Designing a nanobody against a cyanobacterial response regulator

How can a binder cover oily side chains while also satisfying the charged and polar groups between them? That is the problem on the CheY-like receiver domain of this Oscillatoriales response regulator, where two helices and a loop mix leucines and isoleucines with glutamates. All structures and binding effects here are computed estimates, untested by experiment.

Target sequence: MNLVAKRKKILVVEDNLAYIHILKFAFEHSNWWAEAEIETVNDGKEAIDYLSRNQGNSGNHQGSDQLPHLILSDINMPHLSGLELLAWIRQTDHLKDLPFILMSSYIQPIELEIIQSLKANYYFIKPLTIPELLNNLNQTIKQLQLKEATVLEKL

Starting nanobody: QVQLQESGGGLVQSGGSLRLSCAASRNPFIALLMGWYRQAPGNQRELVASIRINGDTNYVDSVKGRFTISRDIAENTVYLQMNSLNPEDTAVYYCKGLGLFRGRYSDYWGKGTQVTVSS

Predicted structure:
């Protein structure tokens, strides 16, 4: 019997290229995140375009359009903020339960009200150190009760 | 632009009930505060009821116990259940929304719906 490794897919929504590099470094030093398939887009509009393309369909094609298993998004981005992206996801029937995590350098009281009302699964302040970032990434896994990022499946 | 669209107005007998609905036209729109205002002929527009995104409600005294405001965040819709109506409730009812759209916080108004309560 032959098994194939299948990785969890994570969508990262972040407009700051320097912070994307920091995140990738942190991912490589986390057991779960290092084994996940990470895709990045640079704002909320690109995230909507990415998620909308998963509606594609070609006959004979097996399971090719896979939604991400979770989204990790910054709040402050050009064109469409992380809060507006979250709102769009919660208002879109086939996406409304998608795990959604927010990060930001600062969260205003009104933003926290929105985060809670739209039922973000977790949020954290972008920490100044890599060890704190790793702690938040691991807490994300714990909060979502996620299992292994790679699962063996039969062909 | 966000547009608010009211529905559910009409003519009803005293003691009756109506349910007003107001839906926002654009997605995503994050409505932080939605509310109902009313204006009878010759009067100023007055707040009737409001509801925050966190579920907190506010009512003018004259409608407490008779009217209930609620919302569906996913559908961007607010409702006003109006029970035990009397002729003094006759007015044009306007929906108002304060919210975030394309990075800006703004107020939006509906065009209004007529409610007429006959004796």
């Amino acid at each position: 019997m032959n098994l194939v490794a299948k990785r969890k897919k994570i969508l990262v929504v972040e407009d700051n290229l320097a912070y994307i590099h920091i995140l990738k470094f942190a991912f490589e030093h986390s057991n779960w995140w290092a084994e996940a398939e990470i895709e990045t887009v640079n704002d909320g509009k690109e995230a909507i375009d990415y998620l909308s393309r998963n509606q594609g369909n070609s006959g004979n094609h097996q399971g090719s359009d896979q939604l991400p298993h979770l989204i990790l998004s910054d709040i402050n981005m050009p064109h469409l903020s992380g809060l507006e992206l979250l709102a769009w996801i919660r208002q879109t029937d086939h996406l409304k339960d998608l795990p959604f995590i927010l990060m930001s350098s600062y969260i205003q009281p009104i933003e926290l009200e929105i985060i809670q009302s739209l039922k973000a699964n977790y949020y954290f302040i972008k920490p100044l150190t890599i060890p704190e970032l790793l702690n938040n990434l691991n807490q994300t896994i714990k909060q979502l009760q996620l299992k292994e990022a790679t699962v063996l499946e039969k062909l | 632009q966000v547009q608010l669209q009211e529905s559910g107005g009409g003519l009803v007998q005293s003691g009756g009930s109506l349910r007003l609905s107001c839906a926002a036209s654009r997605n995503p729109f994050i409505a932080l505060l939605m509310g109902w205002y009313r204006q009878a002929p010759g009067n100023q527009r007055e707040l009737v009821a409001s509801i925050r995104i966190n579920g907190d409600t506010n009512y003018v005294d004259s409608v407490k116990g008779r009217f209930t405001i609620s919302r569906d965040i996913a559908e961007n819709t607010v409702y006003l259940q109006m029970n035990s109506l009397n002729p003094e409730d006759t007015a044009v009812y306007y929906c108002k929304g304060l919210g975030l759209f394309r990075g800006r916080y703004s107020d939006y108004w509906g065009k209004g719906t007529q409610v007429t309560v006959s004796s």

Numbering runs sequentially along each chain, without an antibody scheme. Each round is compared with the baseline, the best design so far. Substituted residues belong to the binder, and the partners they touch belong to the target.

Problem: In CDR3, R102 makes a backbone hydrogen bond to the target's E84, and Y105 grazes I110 and I114. Would R102Q with Y105P make the modelled complex more or less stable?

Solution: Far less stable, with no reliable pose. Proline may distort the loop, but the paired substitutions cannot be separated here.

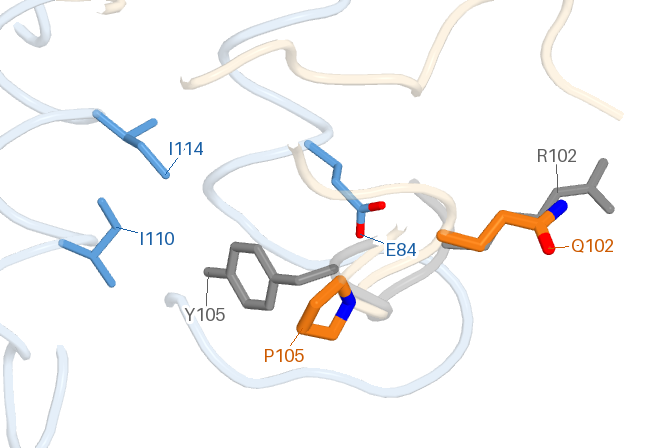
R102Q and Y105P, superposed on the earlier pose near E84, I110 and I114, with old side chains gray, new ones orange and target residues blue. In every panel, a dashed line is a polar contact in that particular model; the description keeps to bonds found in a majority of the models.

Problem: N27 in CDR1 rests against the target's Q91. Is N27P predicted to be a help, a hindrance or neither?

Solution: Neither, really, so the baseline stays. Proline makes no lasting contact, which suggests the one with Q91 is dispensable.

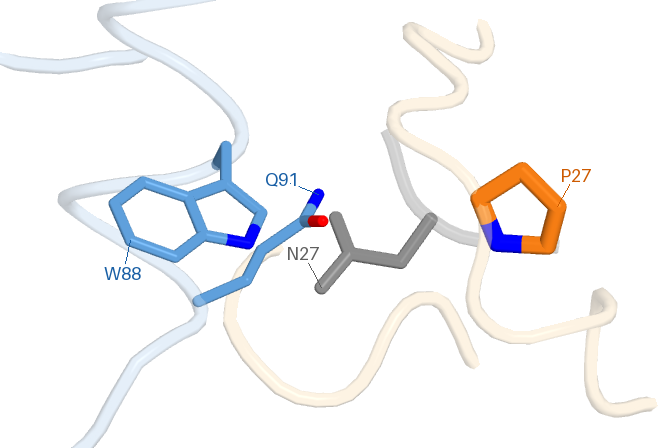
N27P beside the target's W88 and Q91.

Problem: G103 in CDR3 hydrogen-bonds through its backbone to the target's E84. What does G103R do to predicted affinity?

Solution: Raises it, and R103 joins the baseline. Arginine keeps that bond and lies against H79. Its long side chain probably covers loop surface that glycine cannot reach, and its charge may suit the acidic neighborhood.

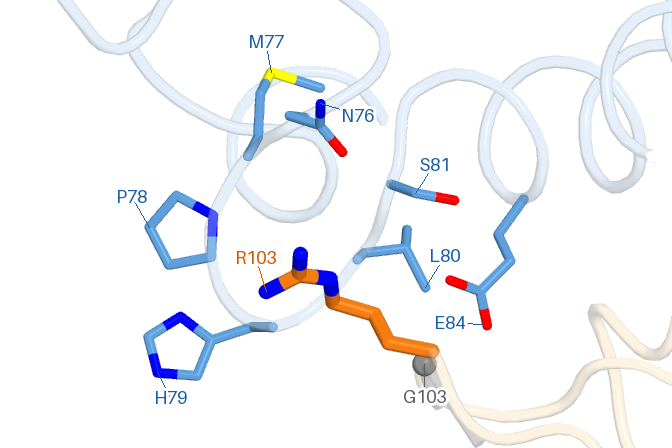
G103R with the target's N76 through S81 and E84.

Problem: F29 in CDR1 just brushes the target's Q91. Would F29L leave the modelled complex more or less stable?

Solution: About equally stable, so it is not kept. L29 forms a backbone hydrogen bond to Q91, F101 settles on L80 and E84, and R103 bonds to the target's Y106. However, L100 and R103 lose contacts with E84, so gains and losses may cancel.

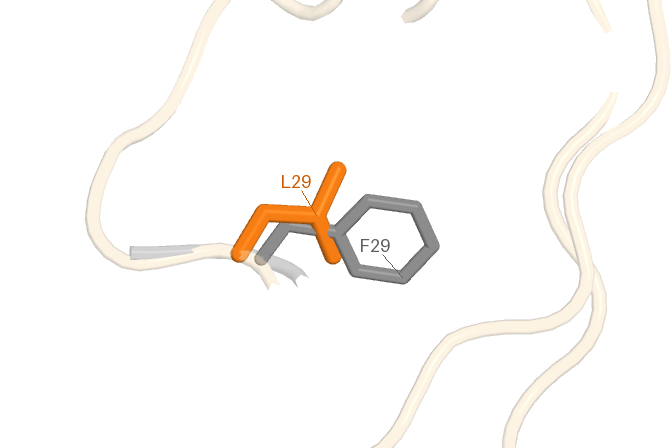
F29L, with no target residue close enough to draw.

Problem: F101 in CDR3 only skims the target's E84. What is the computed verdict on F101T?

Solution: A hindrance. Threonine still skims E84. The binder's N76 and R102 pick up Q91 and H79, but I30 leaves A87, and L100 and R103 lose contacts with E84. The aromatic ring may support the loop's shape.

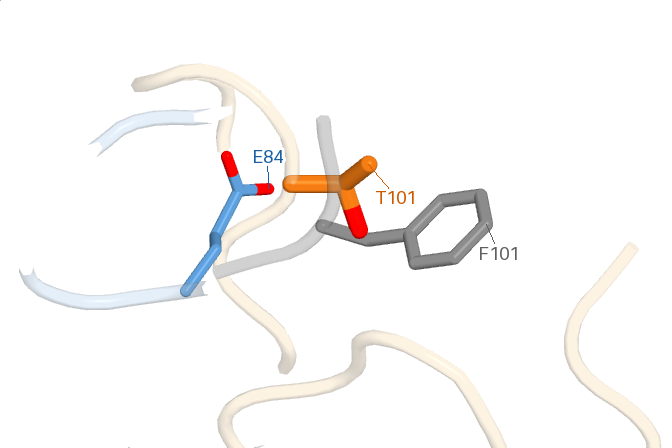
F101T near the target's E84.

Problem: P28 in CDR1 nestles against the target's L80, E84 and W88. How does P28E affect predicted affinity?

Solution: Reduces it. Glutamate retains L80 and E84 but loses W88, although the binder's N27 gains W88 and Q91, and its N76 bonds to Q91. A flexible acid beside E84 is probably a poor replacement for a rigid nonpolar ring.

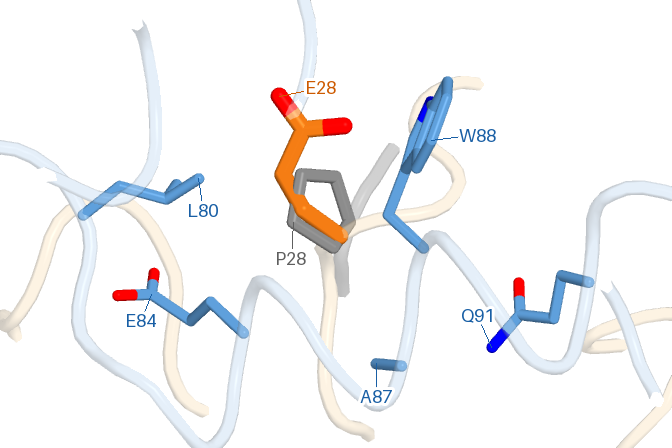
P28E among the target's L80, E84, A87, W88 and Q91.

Problem: I53 in CDR2 sits against the target's E113 and S117, with a backbone hydrogen bond to S117. Would I53V make the modelled complex more or less stable?

Solution: Less stable. Valine keeps E113 and the hydrogen bond but no longer packs against S117. One carbon shorter, it seems to underfill the spot.

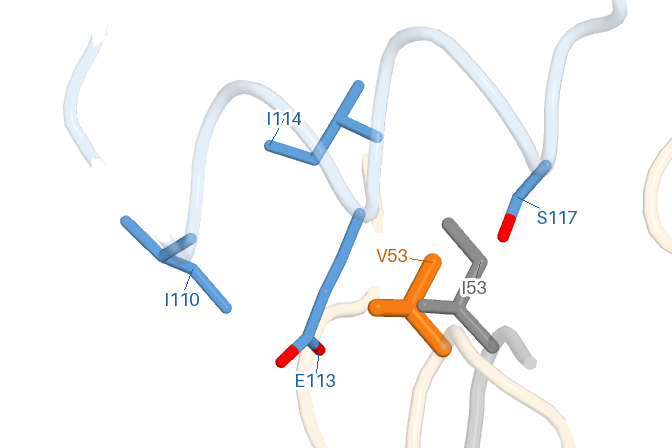
I53V with the target's I110, E113, I114 and S117.

Problem: I30 in CDR1 contacts the target's L83, E84, A87 and I114. Is I30V expected to help, hinder or do neither?

Solution: It helps, and V30 enters the baseline. Valine holds only E84 and I114, while the binder's framework N76 reaches Q91. Fewer contacts do not explain a gain, though a smaller residue may let the binder seat more comfortably.

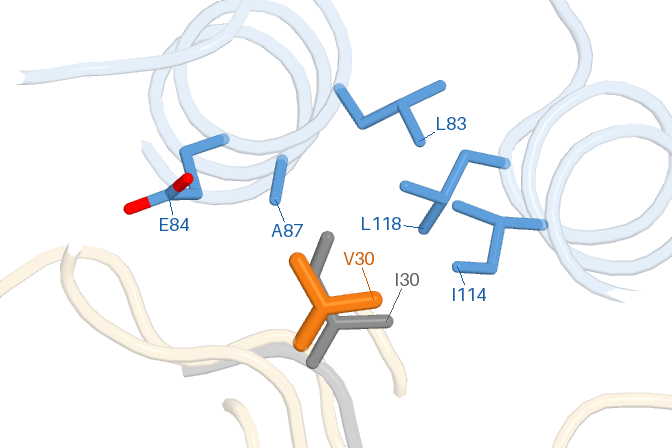
I30V amid the target's L83, E84, A87, I114 and L118.

Problem: With V30 next door, F29 still only brushes the target's Q91. What does F29L now do to predicted affinity?

Solution: Reduces it sharply. The binder adopts a different pose, with L29 grazing E84. Shrinking two adjacent side chains may leave CDR1 poorly supported in this baseline.

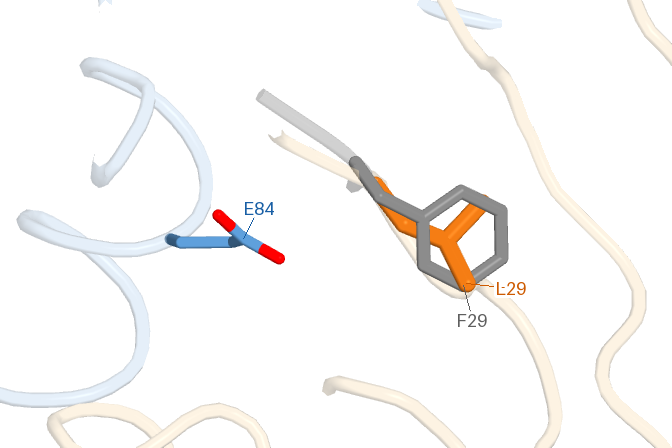
F29L near the target's E84, with the two models superposed.

Problem: I53 lies on the target's E113 and S117. Would the modelled complex be more or less stable with I53Q?

Solution: Much less stable, and no convincing pose emerges. A flexible, polar amide probably cannot reproduce the fit of branched, nonpolar isoleucine.

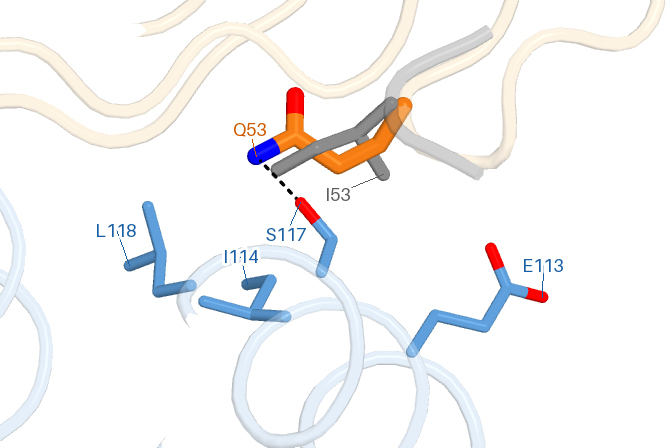
I53Q facing the target's E113, I114, S117 and L118.

Problem: Given those same contacts with E113 and S117, is I53A a predicted help, a hindrance or neither?

Solution: A hindrance. Alanine retains only E113. P28 also loses L80, and R103 loses a hydrogen bond to the target's N76. All three replacements suggest that position 53 needs isoleucine's nonpolar bulk.

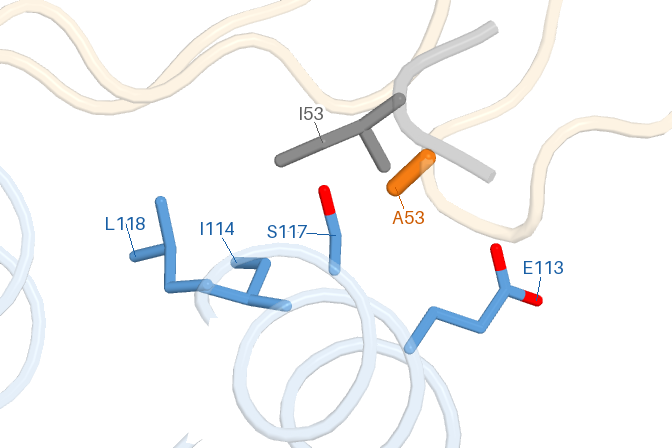
I53A facing the target's E113, I114, S117 and L118.

Problem: Y105 in CDR3 now leans on the target's I110. What does Y105W do to predicted affinity?

Solution: Leaves it about alone, so tyrosine stays. Tryptophan spans I110 and I114, N54 meets E113, and framework I73 makes a backbone hydrogen bond to Q91. Either ring seems adequate, and the added contacts bring no clear benefit.

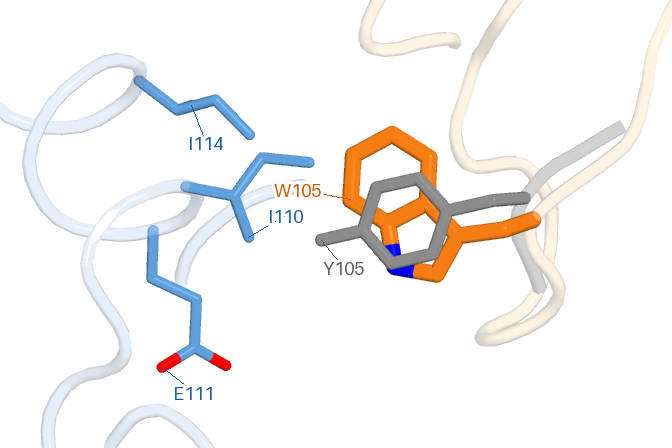
Y105W beside the target's I110, E111 and I114.

Problem: L32 in CDR1 covers the target's I110 and I114, while N54 in CDR2 lightly touches E113 and S117. Would L32R with N54F make the modelled complex more or less stable?

Solution: Far less stable, with no dependable pose. Burying a charge against two isoleucines is plausibly costly, but phenylalanine could also crowd the interface, and neither is tested alone.

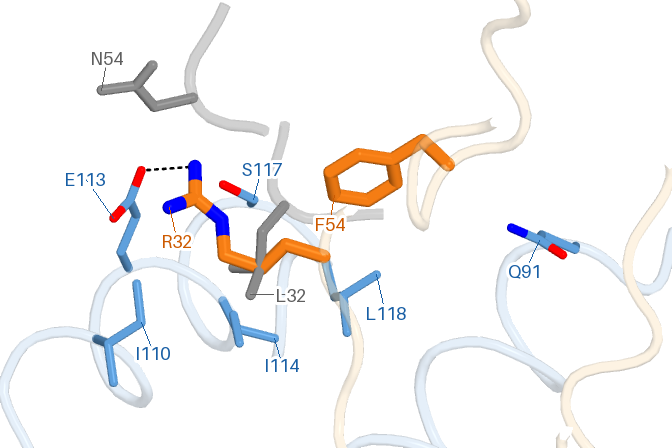
L32R and N54F with the target's Q91, I110, E113, I114, S117 and L118.

Problem: L98 in CDR3 has no consistent contact with the target. What is the computed verdict on L98Y?

Solution: A help, and Y98 is carried forward. Tyrosine only grazes I110, which hardly explains the gain. The ring may brace the binder's own loops.

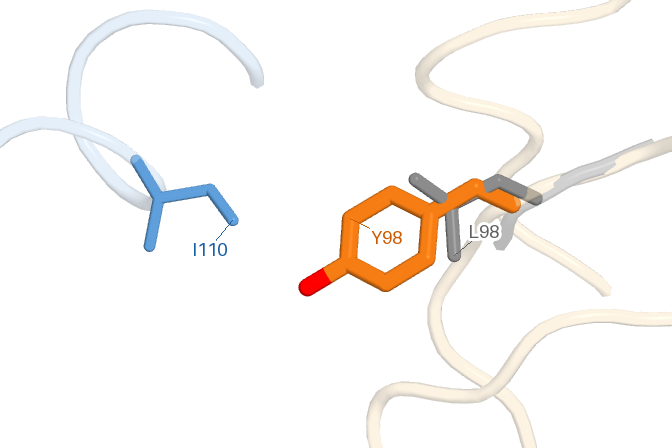
L98Y near the target's I110.

Problem: F29 brushes the target's Q91, and G99 in CDR3 makes no lasting contact. What does F29L with G99I do to predicted affinity?

Solution: Raises it, and both join the baseline. L29 lightly touches E84, A87 and Q91, while I99 stays clear of the target. P28 gains I48, V30 gains L83, and the binder's N76 bonds to Q91. Perhaps I99, with Y98 now present, restores bulk lost at position 29, but neither substitution can be credited alone.

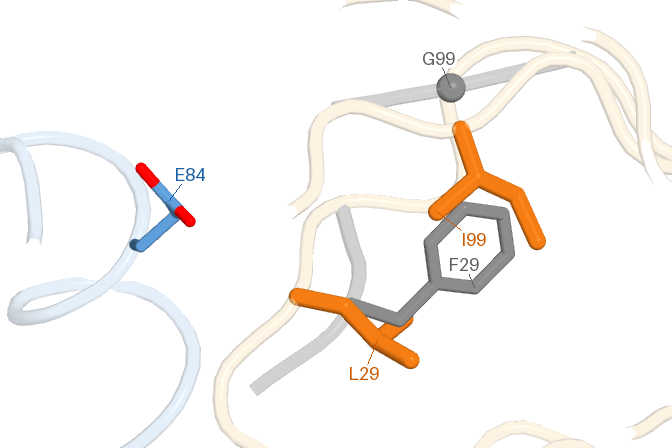
F29L and G99I near the target's E84.

Problem: L100 in CDR3 presses against the target's L83 and E84. Would L100P make the modelled complex more or less stable?

Solution: Much less stable. The pose changes, and proline has no sustained contact. It probably both removes a nonpolar anchor and constrains the backbone that approaches E84.

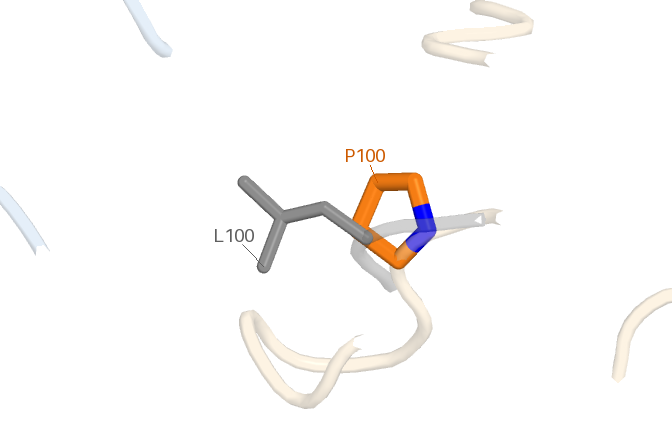
L100P in superposed models, with no target residue close enough to draw.

Problem: R102 still makes its backbone hydrogen bond to the target's E84. Is R102Q alone predicted to help, hinder or do neither?

Solution: Neither, really, and arginine stays. Glutamine keeps the bond, as suits a main-chain contact. This casts suspicion on Y105P in the first round, although the baseline has since changed.

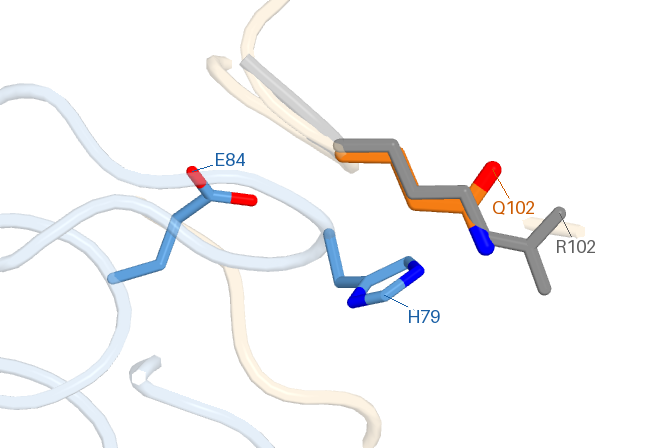
R102Q beside the target's H79 and E84.

Problem: R104 in CDR3 has no regular partner on the target. What does R104E do to predicted affinity?

Solution: Reduces it greatly. Glutamate finds no partner either, and L32 merely gains E113, so contacts do not explain the loss. The reversed charge may repel the target's glutamates or unsettle CDR3.

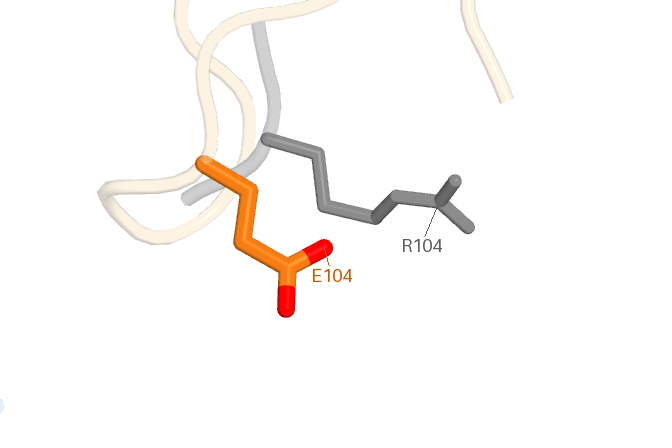
R104E, with no target residue close enough to draw.

The best design carries F29L, I30V, L98Y, G99I and G103R. It is predicted to bind far better than the start, with a confidently modelled interface.

Final nanobody: QVQLQESGGGLVQSGGSLRLSCAASRNPLVALLMGWYRQAPGNQRELVASIRINGDTNYVDSVKGRFTISRDIAENTVYLQMNSLNPEDTAVYYCKGYILFRRRYSDYWGKGTQVTVSS

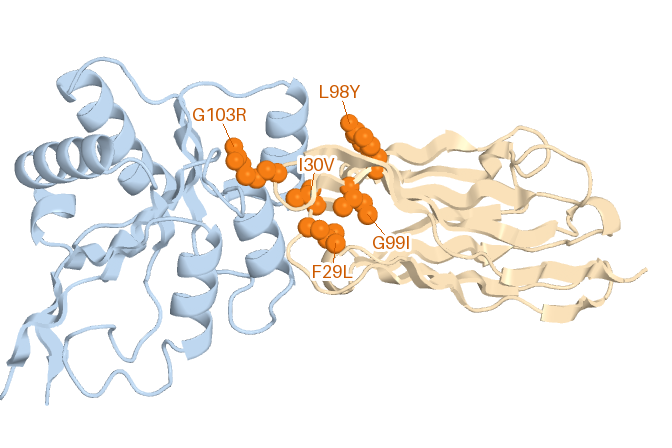
The final complex, with the target pale blue, the binder pale orange and changed side chains as orange spheres.

What does this target want? The predictions favor closely fitted nonpolar side chains: P28 against the target's I48, L80 and W88, V30 against L83, E84 and I114, L32 over I110 and I114, and L100 on L83 and E84. They prefer valine to isoleucine at binder position 30, but isoleucine at 53, against E113, S117 and L118. Either tyrosine or tryptophan serves at 105.

Polar contacts complete the modelled interface. The binder's R52 forms a salt bridge with E113, its I73 and N76 bond to Q91, and the backbone at 102 and 103 holds E84. R103 also lies along the target's loop from M77 to S81, bonding to the M77 backbone.

Among binder residues with little direct contact, the predictions favor Y98, F101 and R104, and L29 together with I99. They disfavor glutamate at 28 or 104, smaller or polar residues at 53, proline at 100, and the pairs L32R with N54F and R102Q with Y105P.